User: The target is the RNA-binding protein KhpA from Alicyclobacillus.

Target sequence: MEKLIRFLVEAIVDYPQDIQIDAHTIDGGSVTYRLYVHPDDVGKVIGRQGRIVKSLRQILAASAHRQGLRVQLEIEAKR

Starting nanobody, numbered sequentially: QVQLVESGGGVVQAGGSLRLSCAASGSTSNIIVMAWYRQAPGNVRRLVAAIITIDDVTNYEDSVRGRFTISRDNAENTVSLQMNSLKPEDTAIYYCNVRQYDDGGIEPYDSWGQGTQVTVSS

Modelled complex:
């Protein structure tokens, strides 16, 4: 899942070198990914009316379903 | 796995327009992102524009927003970049990039074109 998140986000941000992804397992089938990006890229990852982050979540949900997982994606600014 | 063929580059005066095209052939199922990158001399390759194929949502580098338009032909796995109001700073090698899953639908990977030169003279 981390590799897929990185591939998607690299196609969206201006500062791909600042991408950082932390994974936290919530329970035996749920994982939360915290995606950190450059502060100037936060708006790009969310997109107008949340359209970009919605698309990312749809792709991630489909991939997670094939692997028997539930995933959540949280977007954070890198300090 | 896919072969990417870029076309449409060339030399144009500032203020002019060019249209780049990239056709994907081969194993074209499971494409999830189609994008254009560019690399100016002495610089790293950077994203210009991307389109997410699930819903055709687009993203643009700030310096090209409003001047460049990315689009794709849903039937042909072709991505295009319409470049208007070109500036000398747009001079670069432009690369087509496609991101997709493997046949198992689990491992993502990307493919790159050979690049096409765009030169904008002042």
């Amino acid at each position: 899942m981390e590799k897929l998140i990185r591939f998607l986000v690299e196609a969206i941000v201006d500062y791909p070198q600042d991408i950082q992804i932390d994974a936290h397992t919530i329970d035996g089938g749920s994982v939360t990914y915290r995606l950190y990006v450059h502060p100037d890229d936060v708006g790009k990852v969310i997109g107008r009316q949340g359209r970009i982050v919605k698309s990312l979540r749809q792709i991630l949900a489909a991939s997670a379903h094939r692997q028997g997982l539930r995933v959540q994606l949280e977007i954070e600014a890198k300090r | 796995q896919v072969q990417l063929v870029e076309s449409g580059g060339g030399v144009v005066q500032a203020g002019g327009s060019l249209r780049l095209s990239c056709a994907a052939s081969g194993s074209t199922s499971n494409i999830i992102v189609m994008a254009w990158y560019r690399q100016a001399p002495g610089n790293v390759r950077r994203l210009v524009a991307a389109i997410i194929t699930i819903d055709d949502v687009t993203n643009y580098e700030d310096s090209v927003r409003g001047r460049f338009t990315i689009s794709r032909d849903n039937a042909e796995n072709t991505v295009s970049l319409q470049m208007n109001s070109l500036k000398p700073e747009d001079t670069a090698i432009y690369y087509c990039n496609v991101r997709q899953y493997d046949d198992g639908g689990i491992e993502p990977y990307d493919s790159w074109g050979q690049g096409t030169q765009v030169t904008v003279s002042s």

Advisor: All structures and binding changes here are computed, not measured, and reflect how a structure prediction model rates each variant's interface.

User: The first round is I54F+D55H+V57Y+Y109F. In CDR2, Ile54 rests on the target's Ile59, Asp55 hydrogen-bonds to its Ser55, and Val57 lies against its Arg51 and Ile52. CDR3's Tyr109 grazes target Phe7. What happens?

Advisor: Predicted affinity falls sharply, and no reliable pose emerges. Three new rings may crowd CDR2, but no single substitution can be blamed.

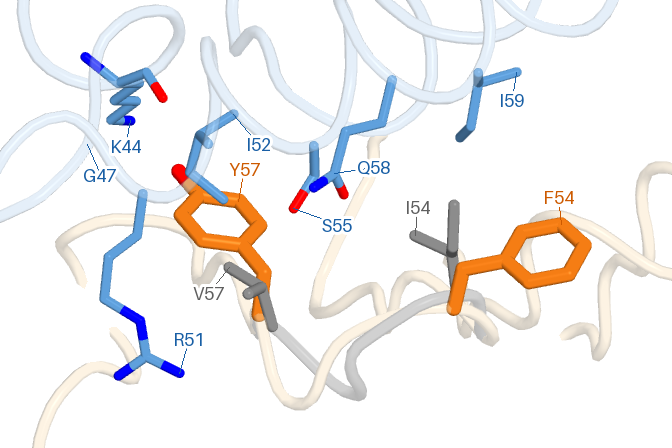
V57Y and I54F overlaid on the earlier pose near target Arg51, Ile52 and Ile59, with old side chains gray, new ones orange and target residues blue. Only one of the repeated predictions is pictured each time, with dashes for its possible hydrogen bonds; the text goes by what most predictions agree on, which may be fewer bonds.

User: What about I52L+D55L+Y101G+Y109F? The binder's Ile52 and Asp55 meet target Ser55, Tyr101 touches target Leu4 and Ser63, and Tyr109 skims Phe7.

Advisor: It is far inferior by the score. Binder Leu52 reaches target Ile12, Leu55 meets Ser55 without a hydrogen bond, and Gly101 hardly touches Leu4. Losing the ring at 101 and binder Glu107's salt bridge to target Lys3 may contribute.

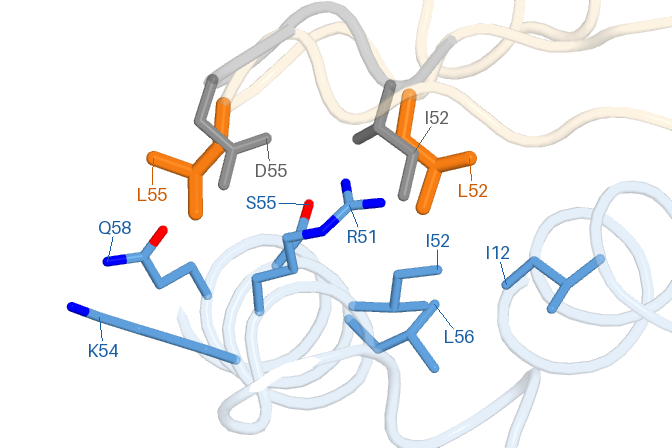
D55L and I52L near target Ile12 and Ser55.

User: Next is I32V+V57Q+R99Y+G105Y. Binder Ile32 brushes target Leu4 and Leu8, and Val57 contacts target Arg51 and Ile52. Arg99 lies on target Phe7, hydrogen-bonds to its backbone and pairs with Glu10. Gly105's backbone bonds to target Arg66.

Advisor: Predicted binding is much weaker, with no dependable pose. Removing arginine's several interactions is one plausible cause.

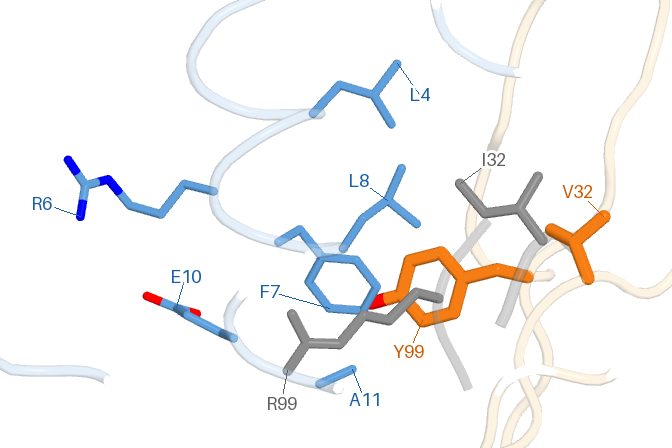
R99Y and I32V near target Leu4, Phe7 and Glu10.

User: And A50D+R99V+Y101L+P108F? Binder Ala50 touches target Ala11, Arg99 holds Phe7 and Glu10, Tyr101 meets Leu4 and Ser63, and Pro108 rests on Leu4 and Phe7.

Advisor: These are predicted to diminish binding greatly, leaving the pose uncertain. Burying a charge against target Ala11 could be costly, as could replacing Arg99.

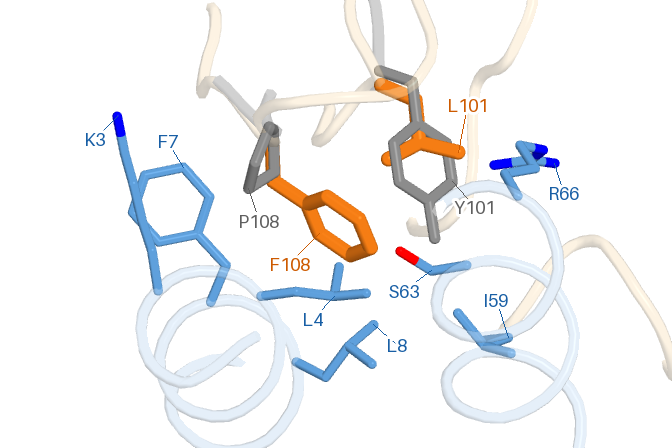
P108F and Y101L overlaid on the earlier pose near target Leu4 and Phe7.

User: How about I54L+T58R+R99M+P108A? Binder Ile54 contacts target Ile59, Thr58 grazes target Ile52, and Arg99 and Pro108 share target Phe7.

Advisor: Predicted affinity drops steeply, and the model cannot settle on a placement. Methionine lacks arginine's charge and hydrogen-bond donors, though the other substitutions may matter too.

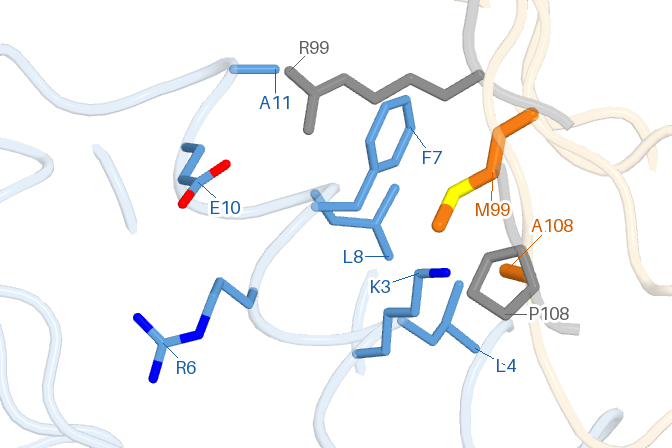
R99M and P108A near target Phe7 and Glu10.

User: What does I52W do alone? This binder isoleucine sits against target Ser55.

Advisor: The variant is far inferior by the score and has no trustworthy pose. Tryptophan is probably too bulky to fit against this helix.

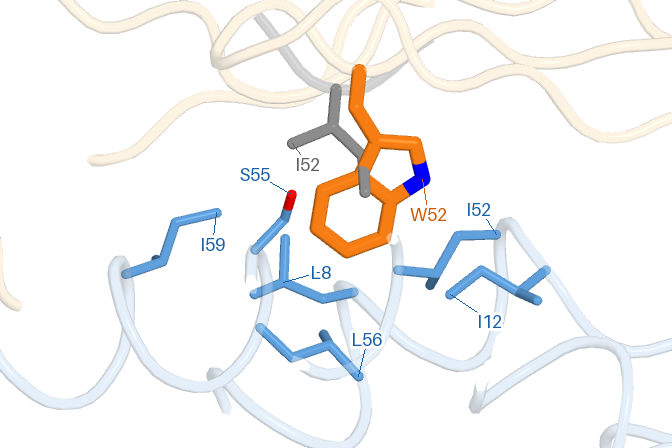
I52W near target Ile52, Ser55 and Leu56.

User: And I54T, where the binder's isoleucine touches target Ile59?

Advisor: Predicted binding is much weaker. Threonine still reaches Ile59, but binder Leu47 loses target Ile12. A smaller, polar side chain likely suits this hydrophobic contact poorly.

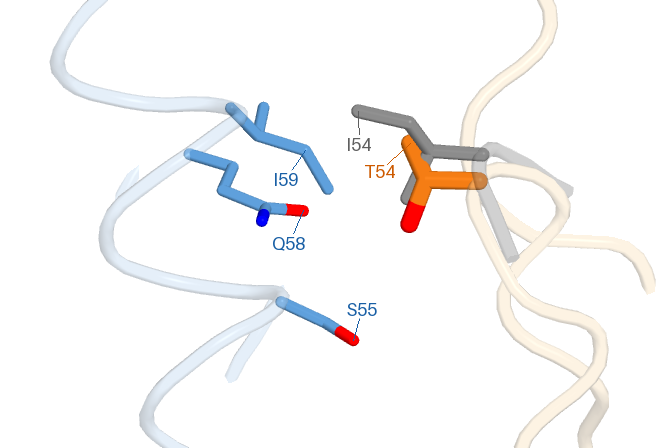
I54T near target Ser55, Gln58 and Ile59.

User: Next is G105P. The binder glycine's backbone hydrogen-bonds to target Arg66.

Advisor: Predicted affinity falls a long way. Pro105 makes no lasting contact, and binder Pro108 leaves target Leu4, although binder Ile32 and Ile106 gain contacts. Proline's rigidity probably reshapes CDR3.

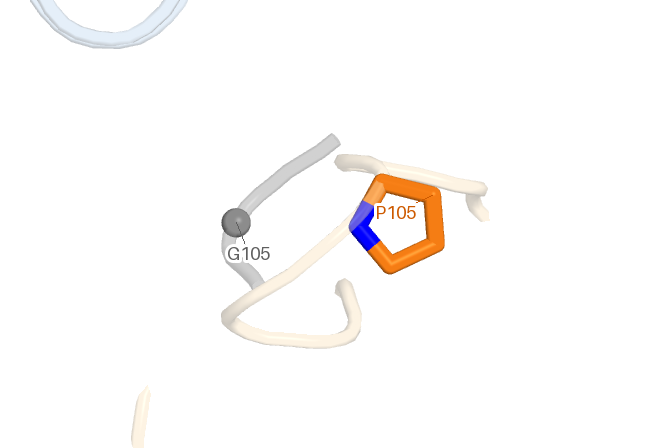
G105P, with the old binder overlaid on the new pose and no target residue close enough to draw.

User: What about N59K? Binder Asn59 rests on target Ile12 and hydrogen-bonds to its backbone.

Advisor: It is predicted to diminish binding severely, with no credible pose. A long, charged side chain may fit badly beside the target's hydrophobic Ile12 and positive Lys44.

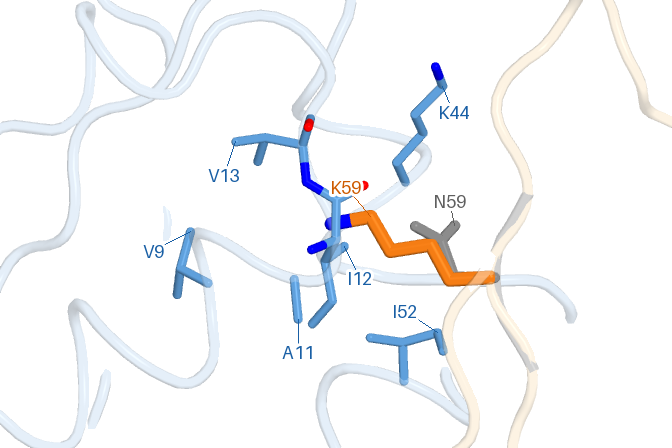
N59K overlaid on the earlier pose near target Ile12 and Lys44.

User: Now A50I+I52L+V57A+N59A. Binder Ala50 touches target Ala11, Ile52 meets Ser55, Val57 contacts the target's Arg51 and Ile52, and Asn59 bonds to its Ile12.

Advisor: Predicted affinity rises, making this the running best. Binder Ile50 keeps Ala11, while Leu52 spans target Ile52, Ser55 and Leu56. Ala57 barely makes contact, and Ala59 rests on target Ile52. Binder Tyr37 gains a hydrogen bond to Ala11's backbone, and Asp55 gains one to target Gln58. Smaller residues at 57 and 59 may let the hydrophobic surfaces seat better, but no substitution earns individual credit.

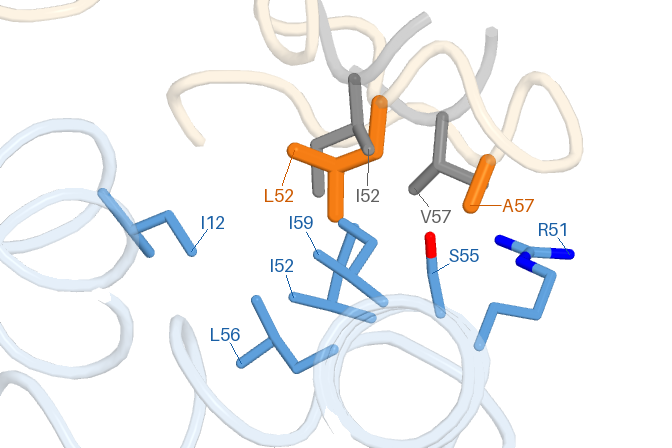
I52L and V57A near target Arg51, Ile52, Ser55 and Leu56.

User: On that design, what does R99K do? Binder Arg99 lies on target Phe7 and Ala11 and bonds to Phe7's backbone.

Advisor: Predicted binding is weaker. Lysine touches both residues but loses the hydrogen bond, and contacts with target Ile12 and Leu56 slip elsewhere. Charge alone seems insufficient, so arginine's reach and bonding geometry probably matter.

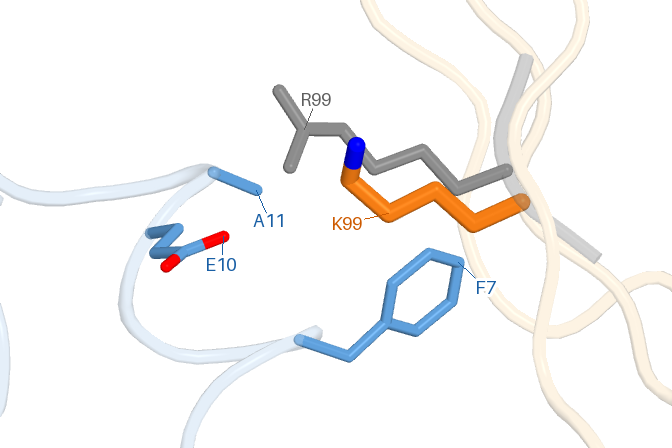
R99K near target Phe7, Glu10 and Ala11.

User: And I50A+A59N+R99K+Y101V? Binder Ile50 touches target Ala11, Ala59 touches target Ile52, and Arg99 and Tyr101 both contact Phe7, with Tyr101 also on Leu4.

Advisor: This is far inferior to the running best by the score. Binder Asn59 regains its bond to target Ile12, but Lys99 lacks the bond to Phe7 and Val101 only brushes Leu4. Binder Tyr37's bond and some Leu52 packing also vanish, so the losses probably add up.

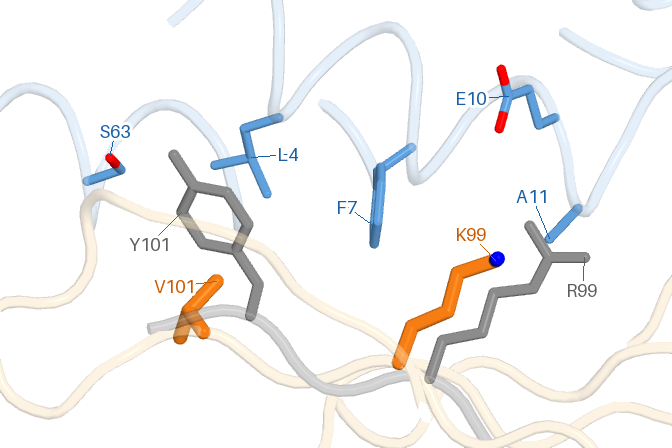
R99K and Y101V near target Leu4 and Phe7.

User: Next is I54D+A57W+R99Y+Y109L. Binder Ile54 now contacts target Ser55, Gln58 and Ile59, with Ala57 skimming the same helix. Arg99 holds target Phe7, which Tyr109 grazes.

Advisor: Predicted affinity plunges, and no convincing pose remains. Charge at 54, bulk at 57 and the missing arginine are all possible causes.

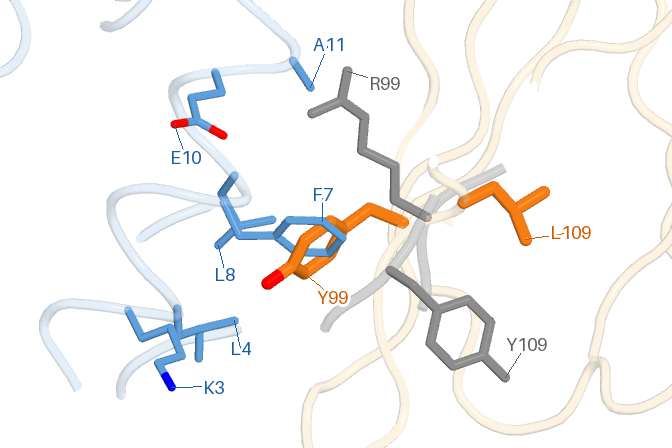
R99Y and Y109L overlaid on the earlier pose near target Phe7 and Ala11.

User: What about A59K, where the binder's alanine rests on target Ile52?

Advisor: Predicted binding is far weaker, and the pose is unresolved. Lysine has now hurt here in both backgrounds, suggesting little tolerance for its length or charge.

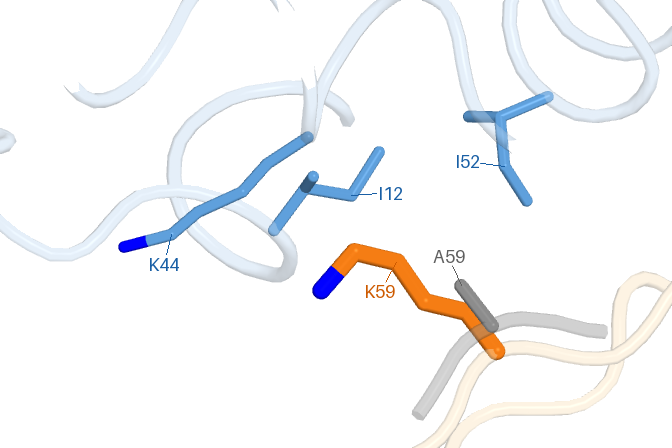
A59K near target Ile12, Lys44 and Ile52.

User: How does D55V+R99I+Y101L+Y109L fare? Binder Asp55 bonds to target Ser55 and Gln58, Arg99 to Phe7's backbone. Tyr101 covers target Leu4 and Phe7, and Tyr109 skims Phe7.

Advisor: It is predicted to diminish binding greatly. Val55 bonds to target Arg51 only through backbone, Ile99 keeps just packing on Phe7, Leu101 keeps just Leu4, and Leu109 has no stable contact. These hydrophobic side chains probably cannot make up for the lost hydrogen bonds.

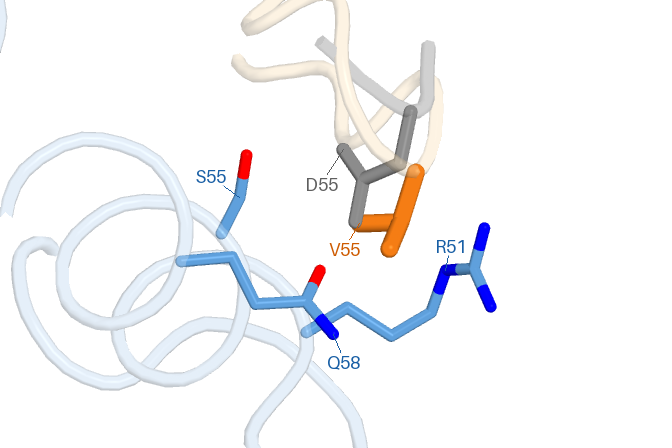
D55V near target Arg51, Ser55 and Gln58.

User: And Y109V alone? The binder's tyrosine only grazes target Phe7.

Advisor: It is predicted to boost binding and becomes the running best. Valine also scarcely touches Phe7, so its own contacts do not explain the gain. Binder Tyr101 now reaches target Lys3, perhaps because CDR3 settles differently.

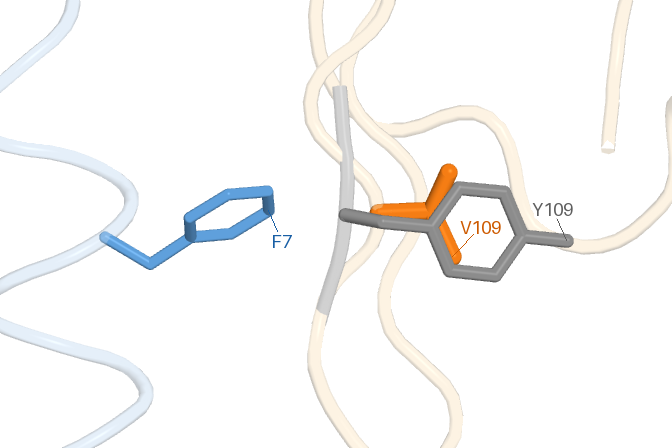
Y109V near target Phe7.

User: Which design is best overall, and what does this target want?

Advisor: The best carries A50I+I52L+V57A+N59A+Y109V. It is far superior to the start by the score, with a confidently predicted interface.

Final sequence: QVQLVESGGGVVQAGGSLRLSCAASGSTSNIIVMAWYRQAPGNVRRLVAIILTIDDATAYEDSVRGRFTISRDNAENTVSLQMNSLKPEDTAIYYCNVRQYDDGGIEPVDSWGQGTQVTVSS

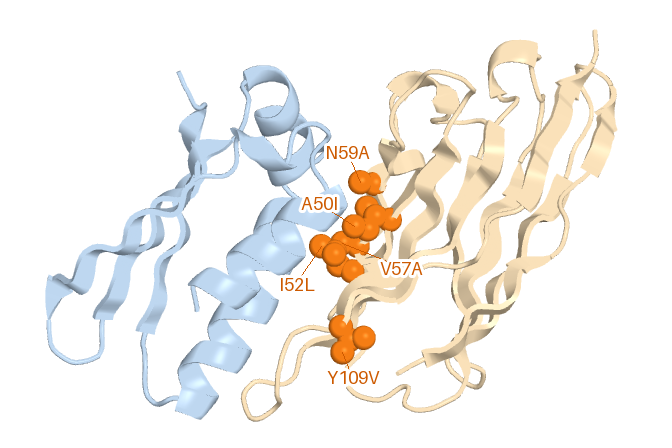
The final complex, with the target pale blue, the binder pale orange and changed side chains as orange spheres.

The predictions favor hydrophobic packing on the target's helices, secured by specific hydrogen bonds. In CDR2, that means medium aliphatic side chains: Ile50 on target Ala11, Leu52 on target Ile52 and Leu56, and Ile54 on target Ile59. Asp55 bonds to target Ser55 and Gln58, and binder positions 57 and 59 are small, though the substitutions at 50, 52, 57 and 59 are supported only as a group.

In CDR3, they favor Arg99 for bonding to target Phe7's backbone, Tyr101 and Pro108 for covering that ring, flexible Gly105, and valine at 109. Binder Asp103 and Glu107 supply acidic partners for target Arg66 and Lys3.

They argue against tryptophan at binder position 52, threonine at 54, lysine at 59, proline at 105, and replacing Arg99, even with lysine.